User: The target is the HTH-type transcriptional regulator MgrA, from Bacilli: MKLEKVSQLLYQLKIVNQEMTAKFEKSTGYSITRYQLMMILKCKGRCSQSQLQNELKIDSAAVTRHLKLLEEKNLVKRERNKENNREVFVEITDKAKNDLALCAKKHDDSLDESQQILNIGLSDLEEEQLLELLTKLTQ

The starting design is a 92-residue minibinder: MSLIERLKEVVRNGGPASRQARADLRAVNARYQRGELNNDEVFNEFDDILLRFGKERFKDDPEAIQAFIRILDQFDDDPAALRRALEEVAAM

Structure prediction before any mutation:
Amino acid sequence: MKLEKVSQLLYQLKIVNQEMTAKFEKSTGYSITRYQLMMILKCKGRCSQSQLQNELKIDSAAVTRHLKLLEEKNLVKRERNKENNREVFVEITDKAKNDLALCAKKHDDSLDESQQILNIGLSDLEEEQLLELLTKLTQ
Amino acid sequence: MSLIERLKEVVRNGGPASRQARADLRAVNARYQRGELNNDEVFNEFDDILLRFGKERFKDDPEAIQAFIRILDQFDDDPAALRRALEEVAAM
Repeated sequence: MKLEKVSQLLYQLKIVNQEMTAKFEKSTGYSITRYQLMMILKCKGRCSQSQLQNELKIDSAAVTRHLKLLEEKNLVKRERNKENNREVFVEITDKAKNDLALCAKKHDDSLDESQQILNIGLSDLEEEQLLELLTKLTQ
Repeated sequence: MSLIERLKEVVRNGGPASRQARADLRAVNARYQRGELNNDEVFNEFDDILLRFGKERFKDDPEAIQAFIRILDQFDDDPAALRRALEEVAAM
């Protein structure tokens, strides 16, 4: 692919990311990163903070900020490893599991404008293919 | 306006909360320059100070607190910008 086409692709990715993450937060009340963090914990159970950093692919200080914000809302609990002070374990709370379930139900069942805002204009197959391609690009 | 300039503008206009935040940031930066804090520790202190600042500055306006947190969230994948932000805000 020639450089001019690569630059067009990258610019579209920039626009899509900016618009869709903003719509996601407006519709759900969560940043996409904090939502994804809770989903990792829901799916995998108790995780170390370093495991969350690796899954999210963001800076370690950013993971800490997100965890503090979630902990203040009683959405996660943190416990420092008594034998290794640099290791922090994180669990999702029942409150967060309930909030996530309610959020998903509102999106999946809703006929309101919030669901239209999150609709990315692709078929289910196209969405799966796009996710697969984006995952391949990140590793 | 750049992400760092947006952060500086909010802090500059923060009144008494801004004075406290800038004093705390200078102290943290001094400890960092003396080698008393590693990169993760200094940025954790930076985030703590800014989160306290935002909550105090906008304590009666939950939407404004969330808008401020969104500014902080935009540093997630740019550690170089975060380092520059620490240096610039501490120097204010």

Where do they meet?

Reply: Mainly where binder helices 3 and 4 lie against a largely helical patch of MgrA. Binder Asp47, Asp73 and Asp76 form salt bridges with target Arg65, and the site also offers charged Glu25, Arg34, Lys68 and Glu72, along with nonpolar Ile58, Ala62 and Leu69. All structures and outcomes here are computed predictions, not measurements, and real binding may differ.

User: With the starting binder as parent, is changing Asp47 to Leu and Asp76 to Ser neutral for binding?

Reply: No, it is predicted to be highly detrimental. The variant has no reliable placement on the target. Both aspartates pair with target Arg65 in the parent, and neither replacement is charged, which probably explains the loss.

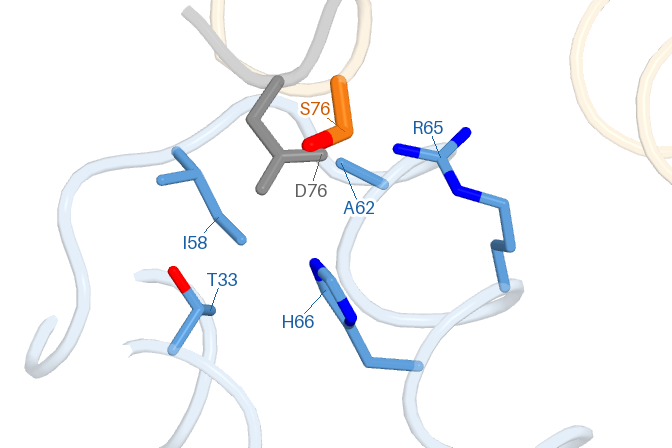
Asp76 to Ser, overlaid on the parent's pose, with the old side chain gray, the new one orange, and target residues including Arg65 and His66 blue. The close-ups each come from a single predicted structure, whose polar contacts are dashed; a bond that most other predictions lack is treated as absent in the text.

User: Does Asp73 to Gln with Asp76 to Ile enhance binding?

Reply: No, it sharply reduces predicted binding. Binder Asp73 bridges target Arg34 and Arg65, while Asp76 also hydrogen-bonds to target His66. Glutamine lacks the charge and the isoleucine side chain cannot hydrogen-bond, plausibly why no convincing complex emerges.

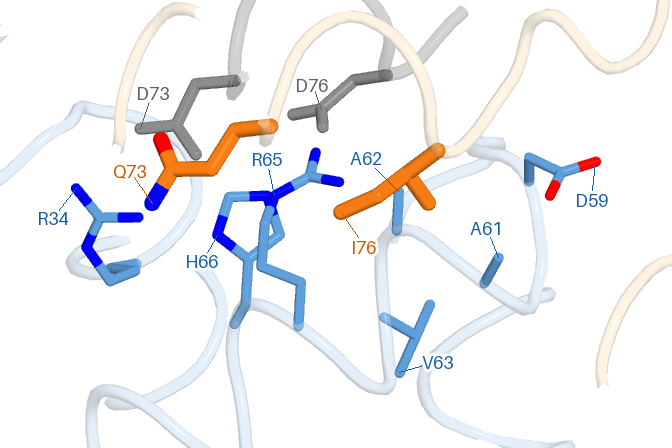
Asp73 to Gln and Asp76 to Ile, overlaid on the parent's pose near target Arg34, Arg65 and His66.

User: Is Leu25 to Ala with Asp77 to His harmful or helpful?

Reply: Very helpful, by prediction, and this variant becomes the parent. Binder position 25, in helix 2, makes no lasting target contact either way. In the loop, His77 rests against target Ile58, where Asp77 has no steady partner; a ring may suit that nonpolar surface better than a carboxylate. Binder Asp40 and Phe43 also gain packing against target Ala61 and Ala62 respectively, although Asp40 nears the like-charged target Asp59. Neither edit can be credited alone.

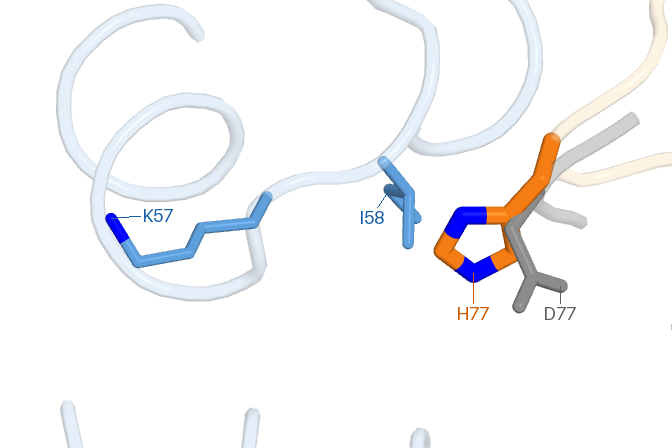
Asp77 to His beside target Lys57 and Ile58.

User: Describe the change in predicted affinity from Phe43 to Ile with Arg70 to Met.

Reply: Predicted affinity holds about steady, and the parent stays. Ile43, in helix 3, keeps target Ala61 but loses Ala62. Met70, in helix 4, still touches target Glu25, without the salt bridge. Those contacts may matter little, or the edits may offset each other.

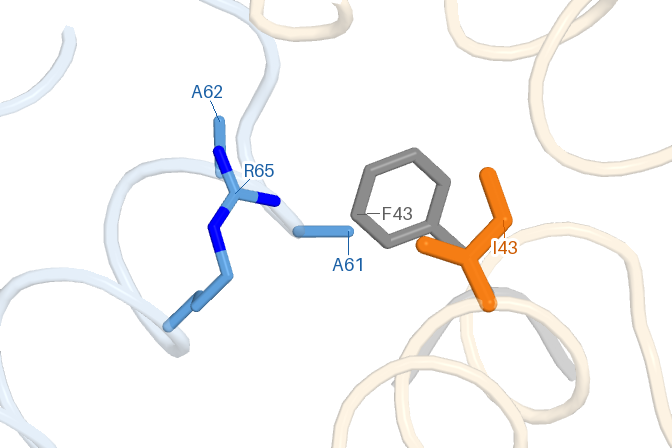
Phe43 to Ile near target Ala61, Ala62 and Arg65.

User: How would you describe the impact of Leu51 to Glu on binding?

Reply: Negative, according to the prediction. Leu51, in helix 3, lies against target Arg65. Glutamate instead touches target Leu69 and sits near Glu72, where like charges probably repel. Binder Leu72 also loses its contacts with target Arg65, and binder Asp76 its salt bridge.

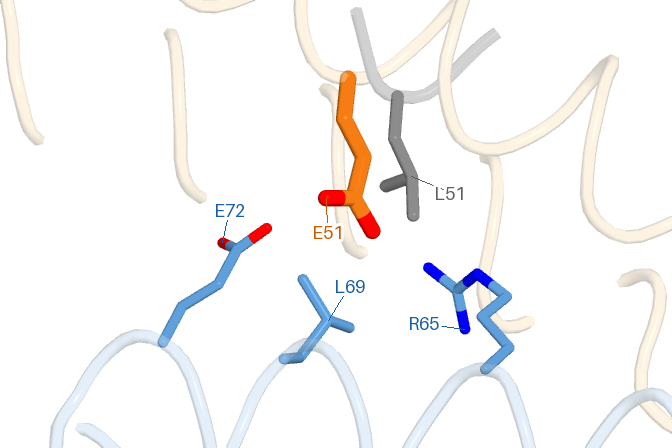
Leu51 to Glu among target Arg65, Leu69 and Glu72.

User: Is the variant with Leu51 to Thr and Leu72 to Ile a stronger binder than the parent, or a weaker one?

Reply: A weaker one, as modelled. The shorter Thr51 makes no steady target contact. Ile72, in helix 4, still touches target Arg65, but the backbone hydrogen bond to that arginine passes to binder Ile69, and the salt bridge from binder Asp76 disappears. The leucines may help hold the arginine in position.

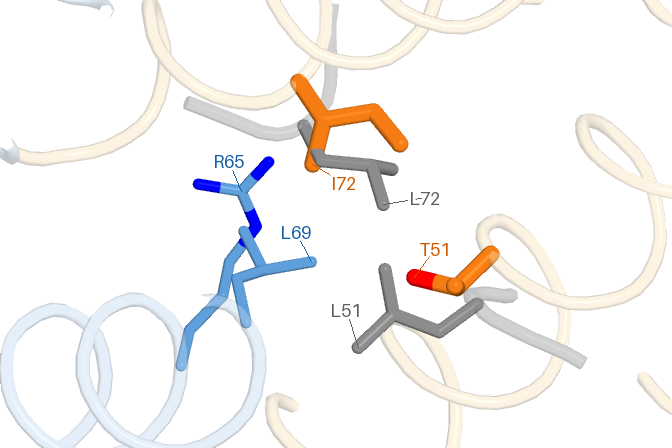
Leu51 to Thr and Leu72 to Ile beside target Arg65 and Leu69.

User: Is Ile69 to Asp with Asp76 to Trp a neutral change?

Reply: No, it is expected to be very detrimental, leaving no dependable pose. Binder Ile69 covers target Leu69, a poor partner for a charge, while tryptophan puts bulk where an acid pairs with target Arg65. Either could be responsible.

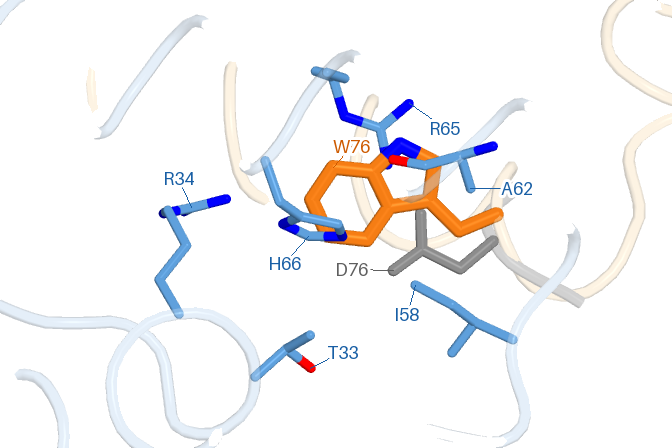
Asp76 to Trp, overlaid on the parent's pose near target Ile58, Arg65 and His66.

User: Does Asp73 to Glu with Asp76 to Leu enhance binding?

Reply: No, computed binding drops steeply, and the binder's placement becomes uncertain. Glu73 keeps its charge, though with a longer reach. Leu76 cannot reproduce the salt bridge to target Arg65 or the hydrogen bond to target His66, a likely contributor.

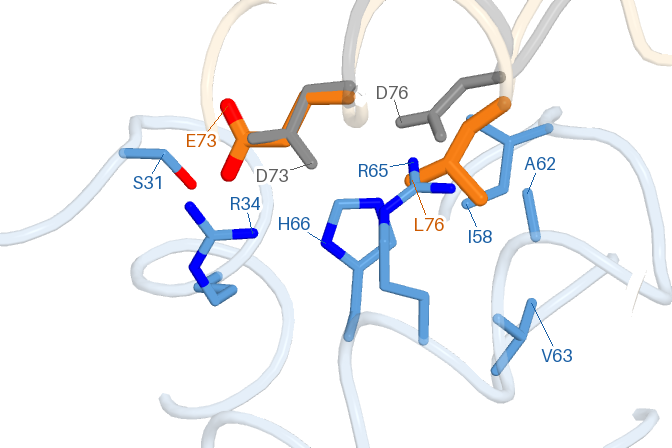
Asp73 to Glu and Asp76 to Leu, overlaid on the parent's pose near target Arg34, Arg65 and His66.

User: Is Asp73 to Leu with Asp76 to Asn harmful or helpful?

Reply: Very harmful, the prediction suggests, with no trustworthy arrangement of the pair. Asparagine is close to aspartate in shape, but both edits remove negative charge facing the target's arginines, and shape at position 76 seems unable to compensate.

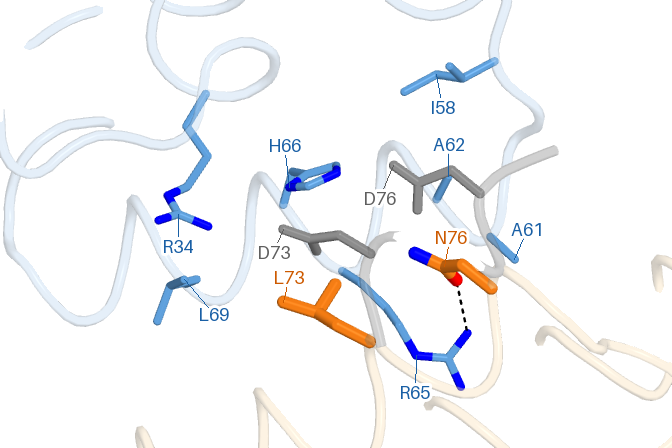
Asp73 to Leu and Asp76 to Asn near target Arg34, Arg65 and His66.

User: What happens to predicted affinity with Leu51 to Asp and Leu72 to Phe?

Reply: It falls a long way, and no clear docking remains. Both binder leucines lie against target Arg65. Aspartate gives up nonpolar surface and phenylalanine may crowd the arginine, though their effects cannot be separated.

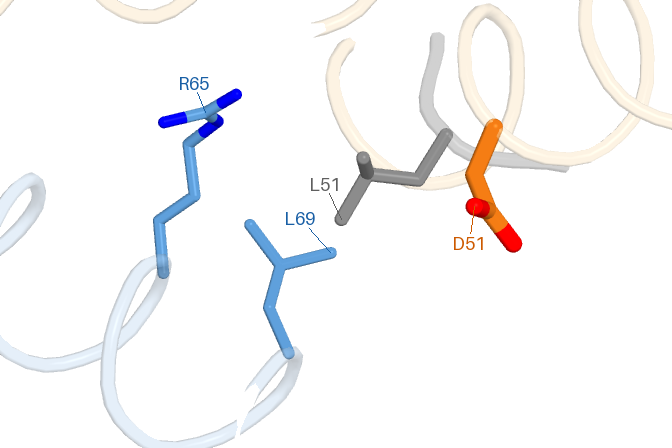
Leu51 to Asp beside target Arg65 and Leu69.

User: What is the impact of Asn44 to Gln on binding?

Reply: Negligible, as computed, so the parent stays. The longer amide, in helix 3, keeps target Thr64 and reaches Ala61, while binder Asp40 loses its contact with that alanine. The exchange may simply even out.

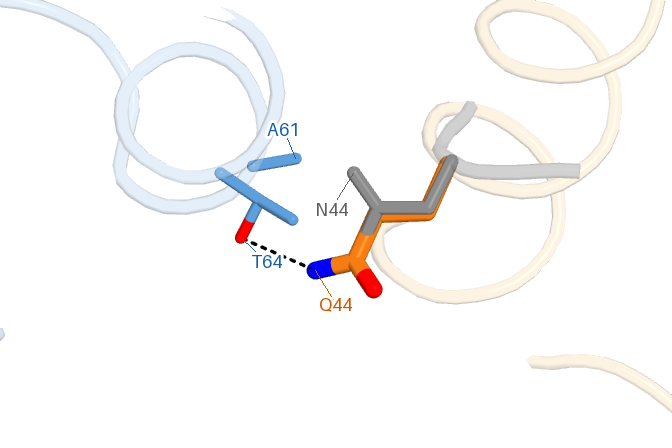
Asn44 to Gln beside target Ala61 and Thr64.

User: Does Asp73 to Leu alone make a stronger binder or a weaker one?

Reply: A far weaker one, by prediction, with no credible pose. Leucine cannot form the salt bridges to target Arg34 and Arg65. Since binder Asp76 is intact here, Asp73 appears important in its own right.

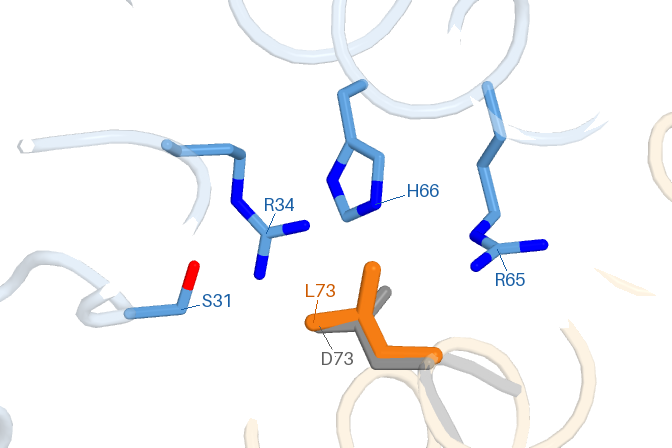
Asp73 to Leu, overlaid on the parent's pose near target Arg34 and Arg65.

User: Is Phe43 to Val neutral as far as binding goes?

Reply: No, it is predicted to be beneficial, and Val43 joins the parent. Valine keeps target Ala61 and gives up Ala62. A compact side chain may fit this spot more easily, but isoleucine makes the same contact without a gain when paired with Met70, so contacts alone do not explain it.

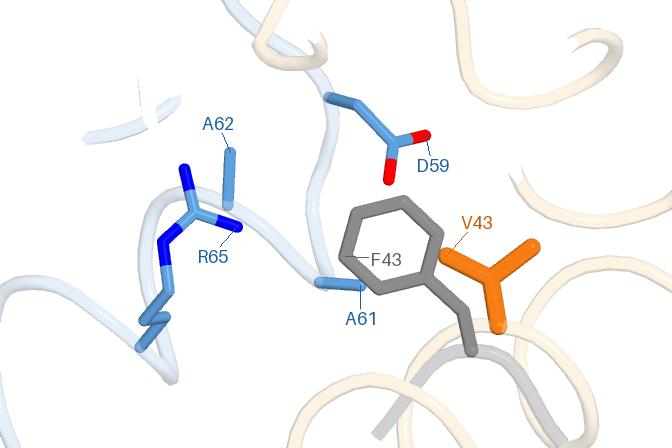
Phe43 to Val near target Ala61 and Ala62.

User: Does Val43 to Leu with Gln66 to Arg enhance binding?

Reply: No, modelled binding is essentially unaltered, and neither edit is kept. Leucine touches target Ala61 just as valine does. Binder position 66, in helix 4, has no steady target partner with either residue.

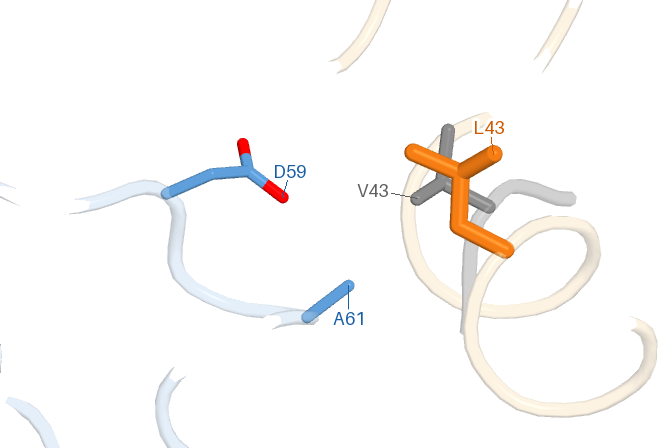
Val43 to Leu near target Asp59 and Ala61.

User: Is Asn44 to Ala with Ile65 to Phe harmful or helpful?

Reply: Helpful, in the prediction, and both edits pass into the parent. Binder position 44 only grazes the target before and after. Phe65, in helix 4, reaches target Leu69, where Ile65 makes no steady contact. Binder Leu51 also gains that leucine and Asp47 gains target Ala61, while binder Asp76 loses packing against target His66. Better nonpolar cover of target Leu69 is a plausible reason, though neither edit is isolated.

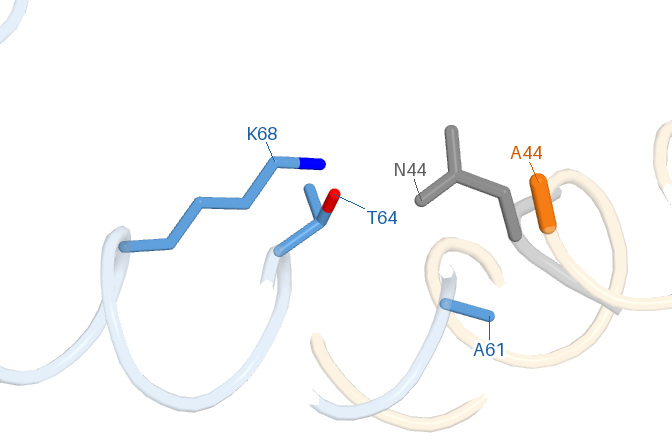
Asn44 to Ala near target Ala61, Thr64 and Lys68.

User: Describe the change in predicted affinity from Ile69 to Met with Leu72 to Val.

Reply: Predicted affinity falls. Binder Met69 leaves target Leu69 for Arg65, while Val72 still touches that arginine but loses the backbone hydrogen bond. Isoleucine at 72 loses it too, hinting that branching near the backbone fits poorly, although both cases include another edit.

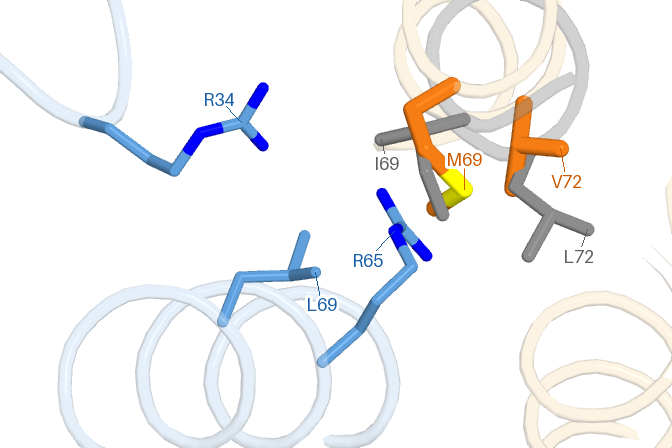
Ile69 to Met and Leu72 to Val near target Arg34, Arg65 and Leu69.

User: How would you describe the impact of Asp48 to Gln with Gln66 to Asp?

Reply: It is expected to be negligible, and the parent stays. Gln48, in helix 3, replaces a salt bridge to target Lys68 with a hydrogen bond and packing, which may compensate. Asp66 gives up only glancing contact with target Arg34 and Lys73. Binder Leu51 also slips off target Arg65.

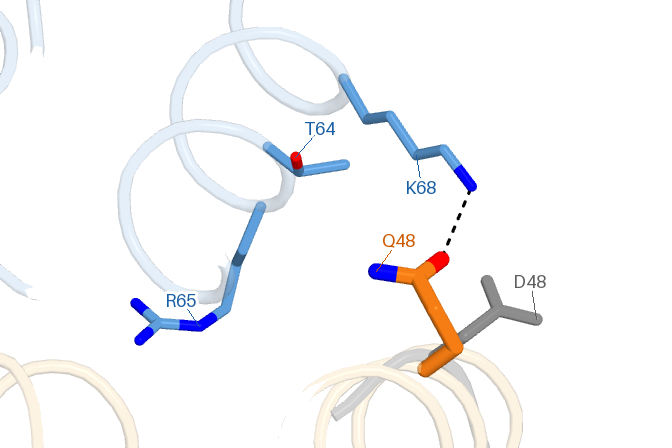
Asp48 to Gln near target Thr64, Arg65 and Lys68.

User: Is the variant with Phe65 to Met and Asp73 to Gln stronger or weaker than the parent?

Reply: Much weaker, as modelled. Binder Met65 loses target Leu69. Gln73 still lies against target His66 and hydrogen-bonds to Arg34, but the salt bridges to target Arg34 and Arg65 are gone. Lost charge and lost packing may both contribute.

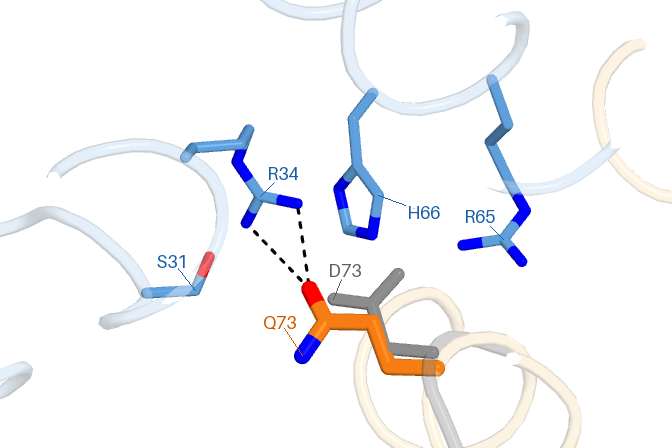
Asp73 to Gln near target Arg34, Arg65 and His66.

User: Is Asp47 to Gly with Gln66 to Glu a neutral change?

Reply: No, it is predicted to be detrimental. Glu66 gains a salt bridge to target Lys73, but Gly47 loses the bridge to target Arg65 and hardly reaches it. That arginine also loses packing from binder Leu72 and its bridge to binder Asp73. The new pairing apparently cannot make up for a disturbed centre.

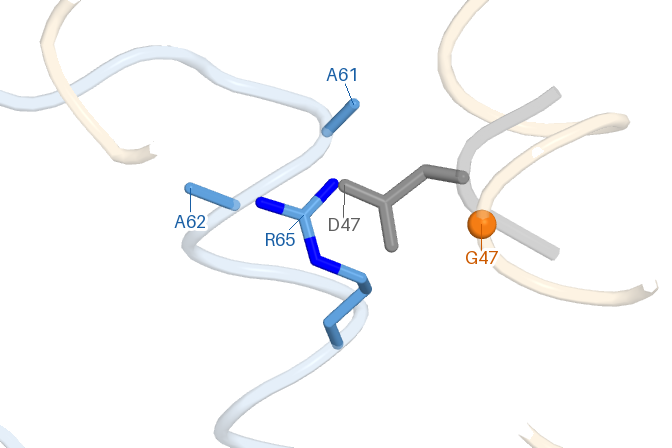
Asp47 to Gly near target Ala61, Ala62 and Arg65.

User: Which design ranks best overall?

Reply: The one carrying Leu25 to Ala, Phe43 to Val, Asn44 to Ala, Ile65 to Phe and Asp77 to His. It ranks far above the start and has a confidently predicted interface. Its sequence is: MSLIERLKEVVRNGGPASRQARADARAVNARYQRGELNNDEVVAEFDDILLRFGKERFKDDPEAFQAFIRILDQFDHDPAALRRALEEVAAM

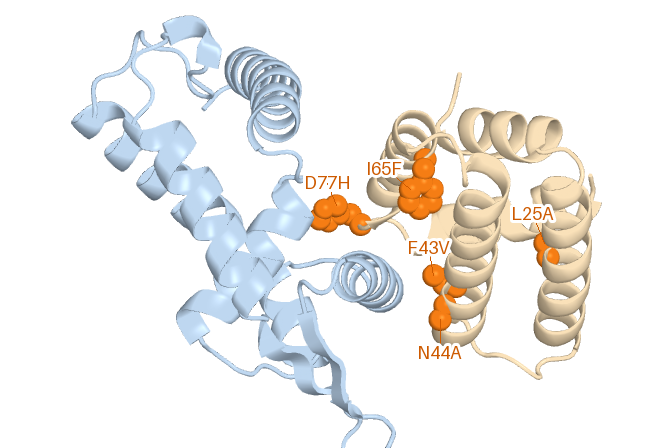
The whole final complex, with the target pale blue, the binder pale orange and side chains that differ from the start as orange spheres.

User: What does this target want from a binder?

Reply: The predictions favor aspartates at binder positions 47, 73 and 76 around target Arg65, with Asp73 also pairing with target Arg34. The evidence is cleanest for Asp73, since the others change only alongside another edit.

Around that charged centre they favor nonpolar packing: binder Leu51 and Leu72 against target Arg65, and binder Leu51, Phe65 and Ile69 over target Leu69. Valine is preferred to phenylalanine at binder position 43, and the best design has His77 against target Ile58, hydrogen-bonded to the backbone of target Lys57. Binder positions 44, 48, 66 and 70 appear more tolerant.

They argue against removing the central acids, putting an acid at binder position 51 or replacing binder Leu72, and against trading the contacts around target Arg65 for a salt bridge elsewhere.